How can a small protein grip a helical surface where oily side chains lie among charged and polar ones? Burying hydrocarbon is favorable, but a polar group stripped of water needs a new partner. That problem faces a 67-residue minibinder directed at the flagellar basal-body rod protein FlgC from Planctomycetota. All structures and binding effects here come from computation, not from laboratory measurement.

Target sequence: MFRTIDIITSGLVSQRQRLNTIAENVANINTTRDAEGNTAPFQRRFVAFSAEKSDGKAAGVEYQVEKDTTSDPRRVYEPNHPDADGEGYVSYPNINLVTEFVNALEASRAYEANVVSFNTTQKIGDMALRILA

Starting binder: VDLYRSRDAMLDLLEEIEEKAGPSMSPEQREFLYNMKEILERKGDDGIDELIELFDDERRRERRRRR

In silico complex, binder last:
């Protein structure tokens, strides 16, 4: 029972982090400059899970936020934009609003399922206390 | 443990996005966010399921266009 609660809690934290990462991606969907002010599109971030690192017995969920370096930026012809290149194109983040929102919906449902599992585990514990009383 | 429903989580997400990036979004992007918020606020607990079905169809169309 305690191991089950630890697993569920790690799942809650990881799904919350997915939602935060998605919010950051969408908030930066049109960001064409980095924090230093250089012309560089915001790099999409995602949460990577490390659930199978070894044959570990205590199977919590480990996660880390990673940058998506495999997708090319969206290039849009806007020659008057201050961040346009020599060919007149601006590089925007490769972030699709619909895809990010679908990922957020999936994460929110996984979060809610973990809450339900947590509440069920506590109800079973409460029932056991009543029987032993 | 923070115990809230998927609808609350999605509404929190939309509020954060609007605060951070609302003015910098295109009219189409703003309309998308507004429509999502409207569905979640009007539909209550069923709004999440409606959004998922709506976007599953759109996600499949988008993948076909990329192929």
């Amino acid at each position: 029972m305690f191991r089950t609660i630890d697993i569920i809690t790690s799942g809650l934290v990881s799904q919350r982090q997915r939602l935060n990462t998605i919010a950051e991606n969408v908030a930066n969907i049109n960001t064409t400059r980095d924090a230093e002010g250089n012309t560089a599109p915001f790099q999409r971030r995602f949460v990577a899970f490390s659930a199978e690192k070894s044959d570990g017995k205590a199977a919590g969920v480990e996660y880390q936020v990673e940058k998506d370096t495999t997708s090319d930026p969206r290039r849009v012809y806007e020659p008057n934009h201050p961040d346009a290149d020599g060919e007149g194109y601006v590089s925007y983040p490769n972030i699709n609003l619909v895809t990010e929102f679908v990922n957020a919906l999936e994460a929110s449902r996984a979060y809610e399922a973990n809450v339900v599992s947590f509440n069920t585990t506590q109800k079973i514990g409460d029932m056991a206390l009543r029987i032993l009383a | 443990v923070d115990l809230y429903r998927s609808r609350d989580a999605m509404l929190d997400l939309l509020e954060e996005i609007e605060e951070k990036a609302g003015p910098s979004m295109s009219p189409e992007q703003r309309e998308f966010l507004y429509n999502m918020k409207e569905i979640l606020e009007r539909k209550g607990d069923d709004g999440i399921d409606e959004l998922i079905e709506l976007f599953d169809d759109e996600r499949r169309r988008e993948r076909r266009r990329r192929r």

The starting binder has no reliably modelled pose. It is the first incumbent, the best design so far, and each mutant is built from the current incumbent.

Q: Is the predicted effect of p.Leu3Val, p.Ser24Thr and p.Met36Trp on affinity positive, negative, or null?

A: Roughly null, so the incumbent stays. Neither design docks convincingly, leaving no contacts to compare.

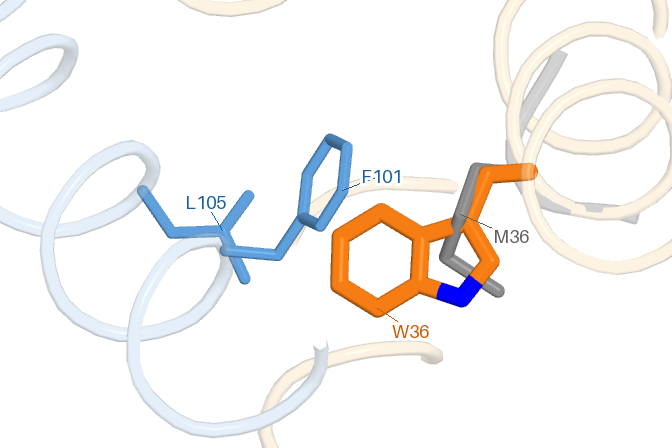
The p.Met36Trp site near target Phe101 and Leu105, with the old side chain gray, the new one orange and target residues blue. Only one of the repeated predictions is pictured each time, with dashes for its possible hydrogen bonds; a bond that most other predictions lack is treated as absent in the text.

Q: Claim: the p.Ile52Ala mutant is a better predicted binder than the incumbent. Agree or disagree?

A: Agree, and it takes over. A credible pose appears, with Ala52 in the binder's third helix just grazing target Leu105 and Arg109. Branched isoleucine may have fitted this spot poorly.

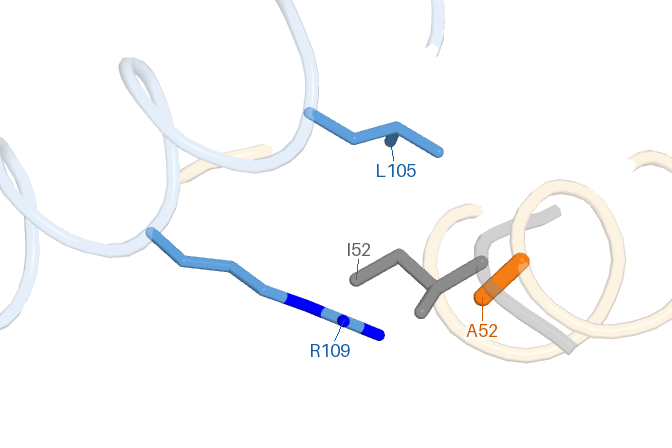
The p.Ile52Ala site with target Leu105 and Arg109.

Q: Could you assess whether p.Ala9Leu with p.Ile17Val makes a better or a worse binder?

A: A better one, by prediction, and both first-helix mutations are kept. Ala9 touched only target Ser108, while leucine also reaches Leu19 and Tyr111. Val17 holds target Val26 but gives up Ala23 and Phe101. Extra burial at position 9 may outweigh these and neighboring losses, though neither mutation is tested alone.

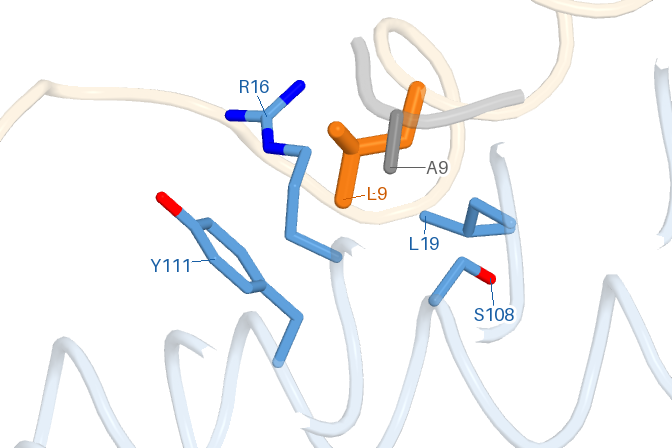
The p.Ala9Leu site with target Arg16, Leu19, Ser108 and Tyr111.

Q: How does p.Gln29Met change binding?

A: It erodes predicted binding and is dropped. In the binder's second helix, Gln29 rests against target Ile29 and Leu97 and hydrogen-bonds to Asn30. Methionine meets target Val26 and Leu97 but lacks the amide, and the backbone of binder Ser24 also releases Asn30. Losing these polar links plausibly explains the cost.

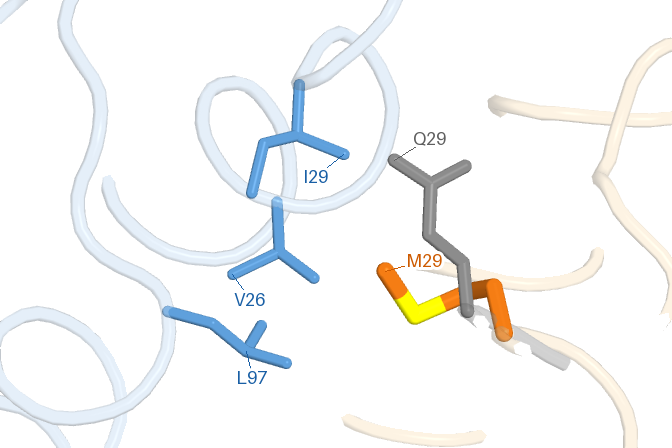
The p.Gln29Met site with target Val26, Ile29 and Leu97, the old binder overlaid on the new pose.

Q: Is the effect of p.Met25Phe on modelled affinity positive, negative, or null?

A: About null; the incumbent stands. This loop methionine skims target Val26, Ile29 and Asn30, whereas phenylalanine settles against Val26 and Ile29. The closer fit brings no evident reward.

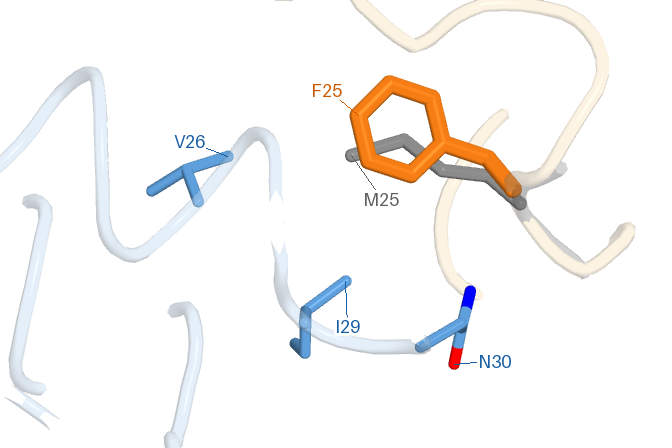
The p.Met25Phe site with target Val26, Ile29 and Asn30.

Q: Claim: p.Leu13Tyr, p.Leu14Gly and p.Glu58Ala together improve on the incumbent. Agree or disagree?

A: Disagree; predicted binding is far worse, and the mutant is discarded. Both first-helix leucines lay against target Phe101, and binder Glu58 against target Val98; now no dependable pose remains. Burying a hydroxyl, loosening a helix with glycine or removing the glutamate could each contribute.

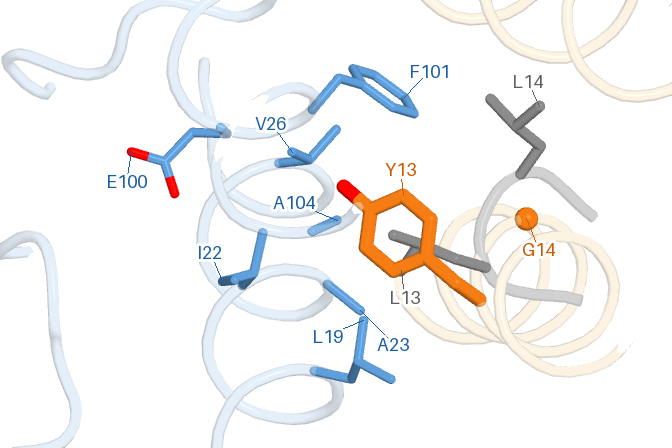
The p.Leu13Tyr and p.Leu14Gly sites with target residues including Ile22, Ala23 and Phe101.

Q: Would you judge the binder better or worse with p.Tyr4Phe and p.Ala52Lys?

A: Neither; the prediction stays comparable, and the incumbent remains. Loop residue 4 leaves target Arg16 and Tyr111, Lys52 finds no lasting partner, and binder Asp49 loses its salt bridge to target Arg109. A new hydrogen bond from binder Glu62 to target Asn96 may help compensate.

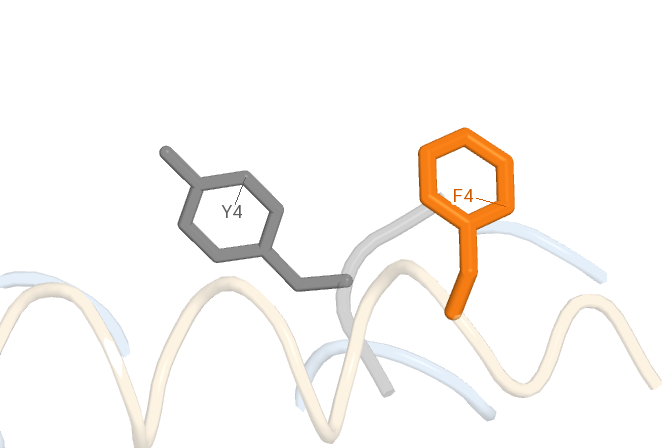
The p.Tyr4Phe site, the old binder overlaid on the new pose, with no target residue near enough to draw.

Q: Briefly, what does p.Phe55Ile do to binding?

A: It boosts predicted binding and is carried forward. The third-helix phenylalanine touched target Phe101, Val102 and Leu105; isoleucine keeps only Phe101. Meanwhile binder Glu62 gains a hydrogen bond to target Asn96 and contact with Val98, so the smaller side chain perhaps lets this helix seat better.

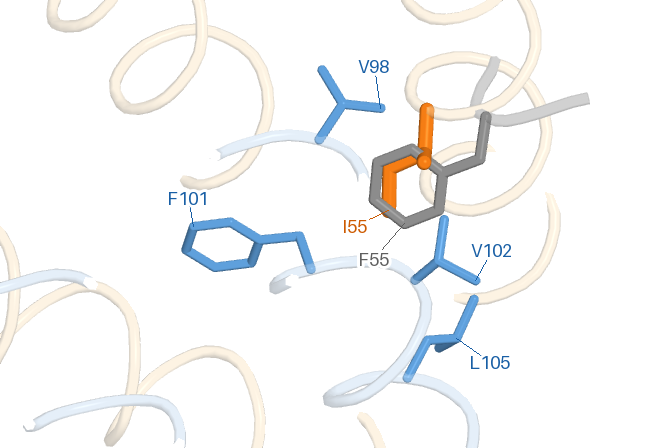
The p.Phe55Ile site with target Val98, Phe101, Val102 and Leu105.

Q: Is the computed effect of p.Met25Gln with p.Phe32Val positive, negative, or null?

A: Strongly negative, so neither is kept. Second-helix Phe32 spanned target Leu97 and Val98, but valine reaches only Leu97, while Gln25 merely brushes target Asn30. Both changes thin the hydrophobic cover, and either could be responsible.

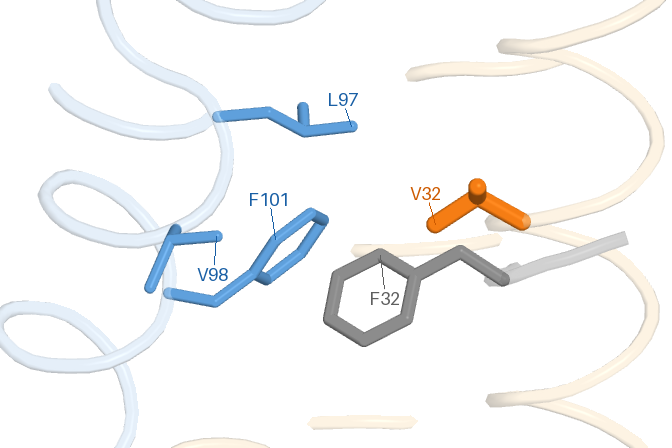
The p.Phe32Val site with target Leu97, Val98 and Phe101.

Q: Claim: the mutant with p.Tyr4Glu and p.Glu62Gly beats the incumbent. Agree or disagree?

A: Disagree; it is predicted to bind worse and is set aside. Residue 4 trades contact with target Val115 for a salt bridge to Arg16, while Gly62 abandons target Asn96 and Val98. The new charge pair apparently cannot cover the losses.

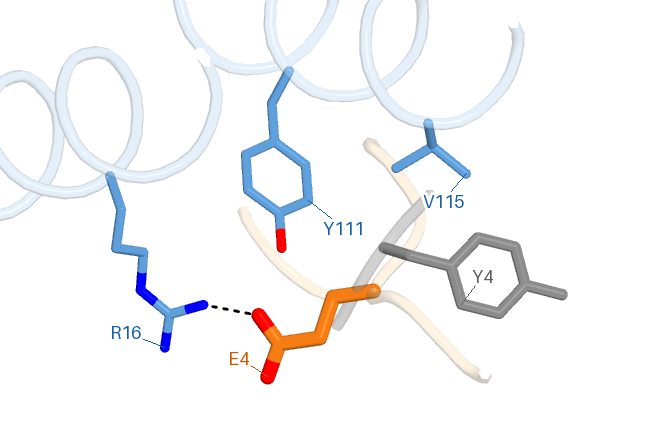
The p.Tyr4Glu site with target Arg16, Tyr111 and Val115.

Q: Could I trouble you to assess whether p.Leu14Lys, p.Ile48Val and p.Asp49Trp make a better or a worse binder?

A: A far worse one in the model, with no trustworthy pose, so the incumbent holds. The original residues respectively met target Phe101, touched Leu105 and paired with Arg109. A charge beside an aromatic patch and a broken salt bridge are both plausible causes.

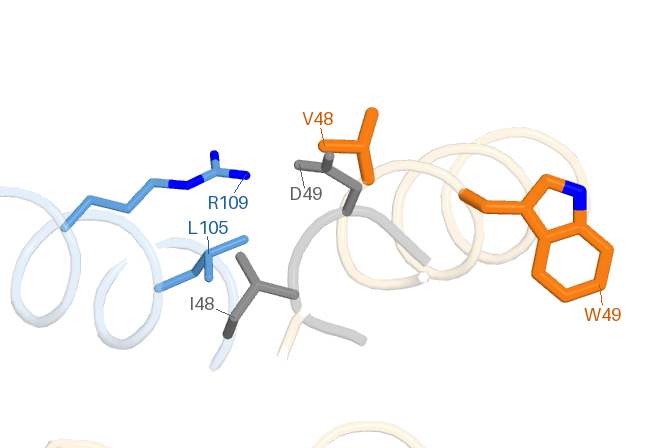
The p.Ile48Val and p.Asp49Trp sites with target Leu105 and Arg109, the mutant overlaid on the earlier design's pose.

Q: In short, how do p.Val17Ala and p.Glu58Asn change binding?

A: They sharply erode predicted binding and are rejected. Ala17 still meets target Val26, but third-helix Asn58 leaves target Val98, and binder Glu62 loses Asn96 and Val98. The contacts point toward position 58 without isolating it.

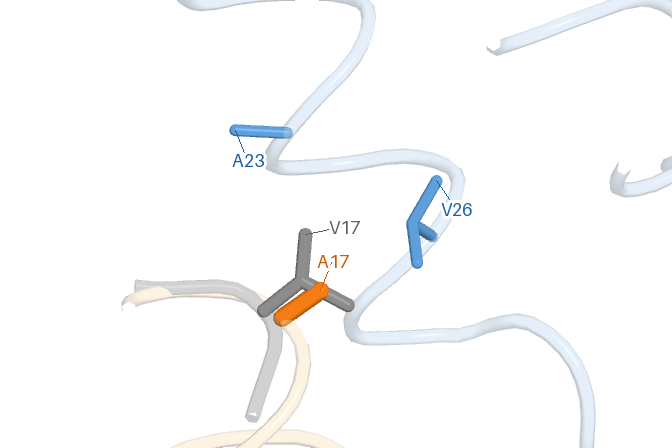
The p.Val17Ala site with target Ala23 and Val26.

Q: Is the expected effect of p.Leu3Glu, p.Tyr4Phe and p.Ala52Val on affinity positive, negative, or null?

A: Strongly negative; none is retained. Glu3 grazes target Val115, and residue 4 shifts from Val115 to Tyr111. Val52 presses on target Leu105, while binder Ile55 loses target Phe101. Valine branches near the backbone like the original isoleucine and may unseat the helix, though the other mutations could matter too.

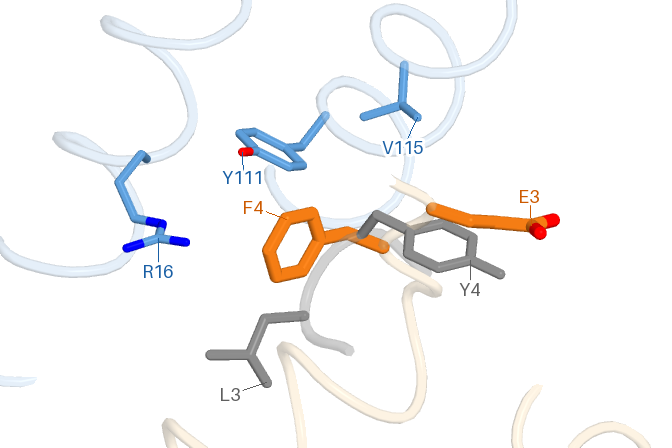
The p.Tyr4Phe and p.Leu3Glu sites with target Arg16, Tyr111 and Val115.

Q: Claim: p.Glu58Asn alone gives a better binder than the incumbent. Agree or disagree?

A: Disagree; modelled binding is far worse, so glutamate stays. The shorter asparagine hardly reaches target Val98, and binder Glu62 again loses Asn96 and Val98. This mutation suffices for a large drop, suggesting that Glu58 helps position this end of the helix.

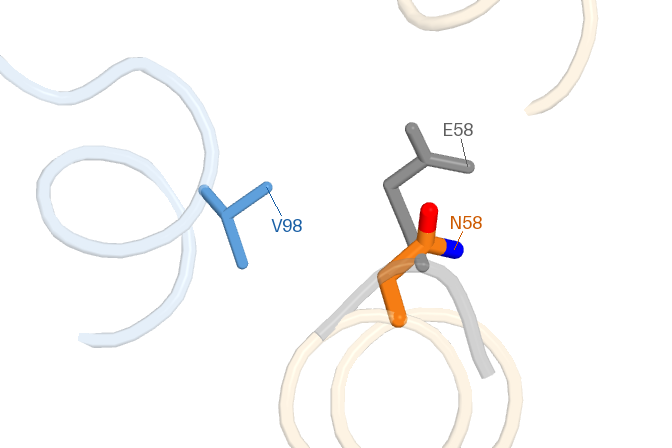
The p.Glu58Asn site with target Val98.

Q: Would you expect a better or a worse binder from p.Val1Met, p.Ser6Arg and p.Leu54Tyr?

A: A better one is predicted, and it becomes the incumbent. First-helix Ser6 already met target Ser108 and Glu112; arginine hydrogen-bonds to Ser108 and the Leu105 backbone and lies along Arg109 and Glu112. Met1 newly reaches target Thr9, and binder Leu3 gains target Val115 and Phe118, although the salt bridge to Arg109 disappears. Position 54 has no steady partner before or after. Credit belongs to the group.

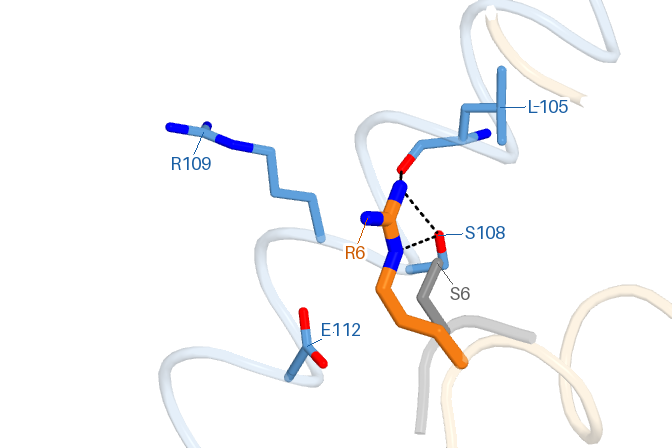
The p.Ser6Arg site with target Leu105, Ser108, Arg109 and Glu112.

Q: Can you say briefly how p.Arg6Gln, p.Asp12Glu and p.Met25Tyr change binding?

A: They leave predicted binding about as is and are not adopted. Gln6 keeps the hydrogen bond to target Ser108 but loses that to Leu105. Glu12 gains a salt bridge to target Arg16, and Tyr25 covers target Val26 and Ile29, bonding to the Val26 backbone. Gains and losses may cancel.

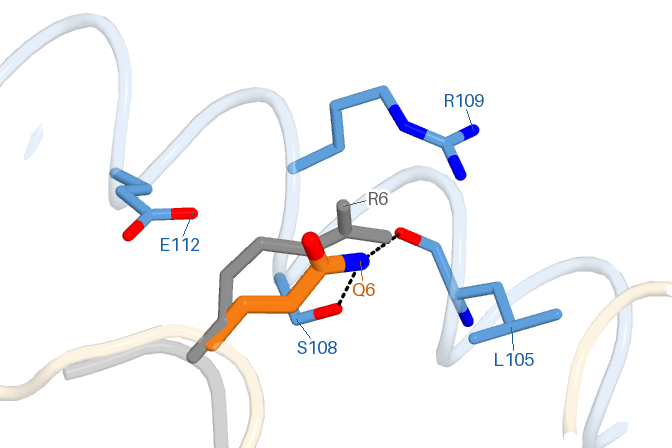
The p.Arg6Gln site with target Leu105, Ser108, Arg109 and Glu112.

Q: Is the predicted effect of p.Asp2Lys with p.Met25Phe positive, negative, or null?

A: Positive, and both are kept. Phe25 again firms up contact with target Val26 and Ile29, while Lys2, like the aspartate, only brushes target Tyr111. Since p.Met25Phe alone was neutral earlier, the charge reversal or the changed background may matter; the contacts do not settle it.

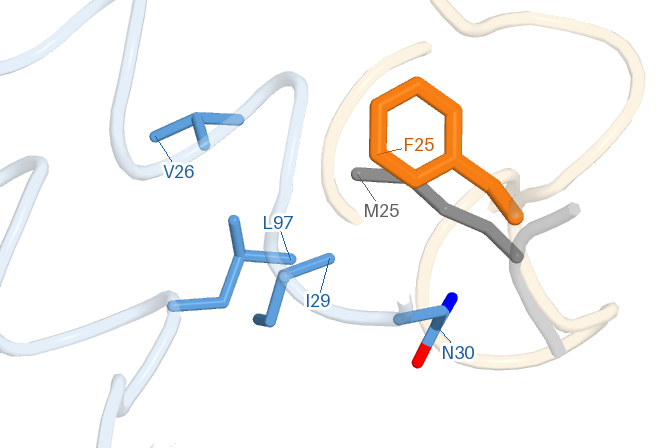
The p.Met25Phe site with target Val26, Ile29, Asn30 and Leu97.

This mutant is the overall best, with a confidently modelled interface and far better predicted binding than the start.

Final binder: MKLYRRRDLMLDLLEEVEEKAGPSFSPEQREFLYNMKEILERKGDDGIDELAEYIDDERRRERRRRR

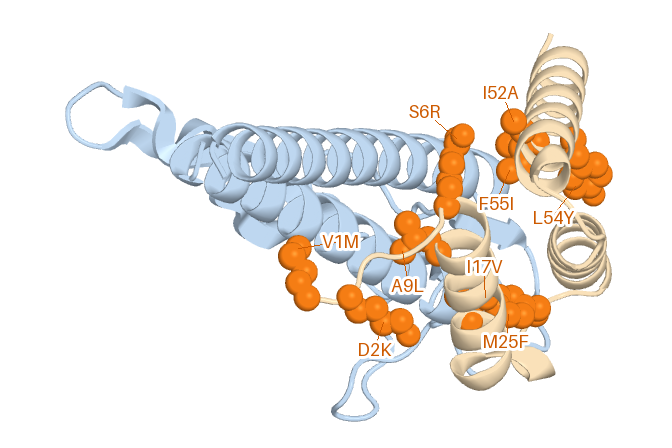
The final complex, with the target pale blue, the binder pale orange and side chains that differ from the start as orange spheres.

The predictions favor a hydrophobic center with polar anchors around it. Binder Leu13, Leu14, Phe32 and Ile55 gather around target Phe101, Leu9 reaches target Leu19 and Tyr111, and Val17 and Phe25 cover target Val26. Bigger is not always better: alanine outperforms isoleucine at binder position 52, and isoleucine outperforms phenylalanine at 55.

Around this center, the favored design uses Gln29 to hydrogen-bond to target Asn30, Glu58 and Glu62 to engage target Val98 and Asn96, and a long hydrogen-bond donor at position 6 to meet target Ser108. The clearest things to avoid are methionine at binder position 29 and asparagine at 58. Combined mutants also caution, less decisively, against polar or glycine replacements at 13 and 14, shrinking 32 or 62, and valine at 52.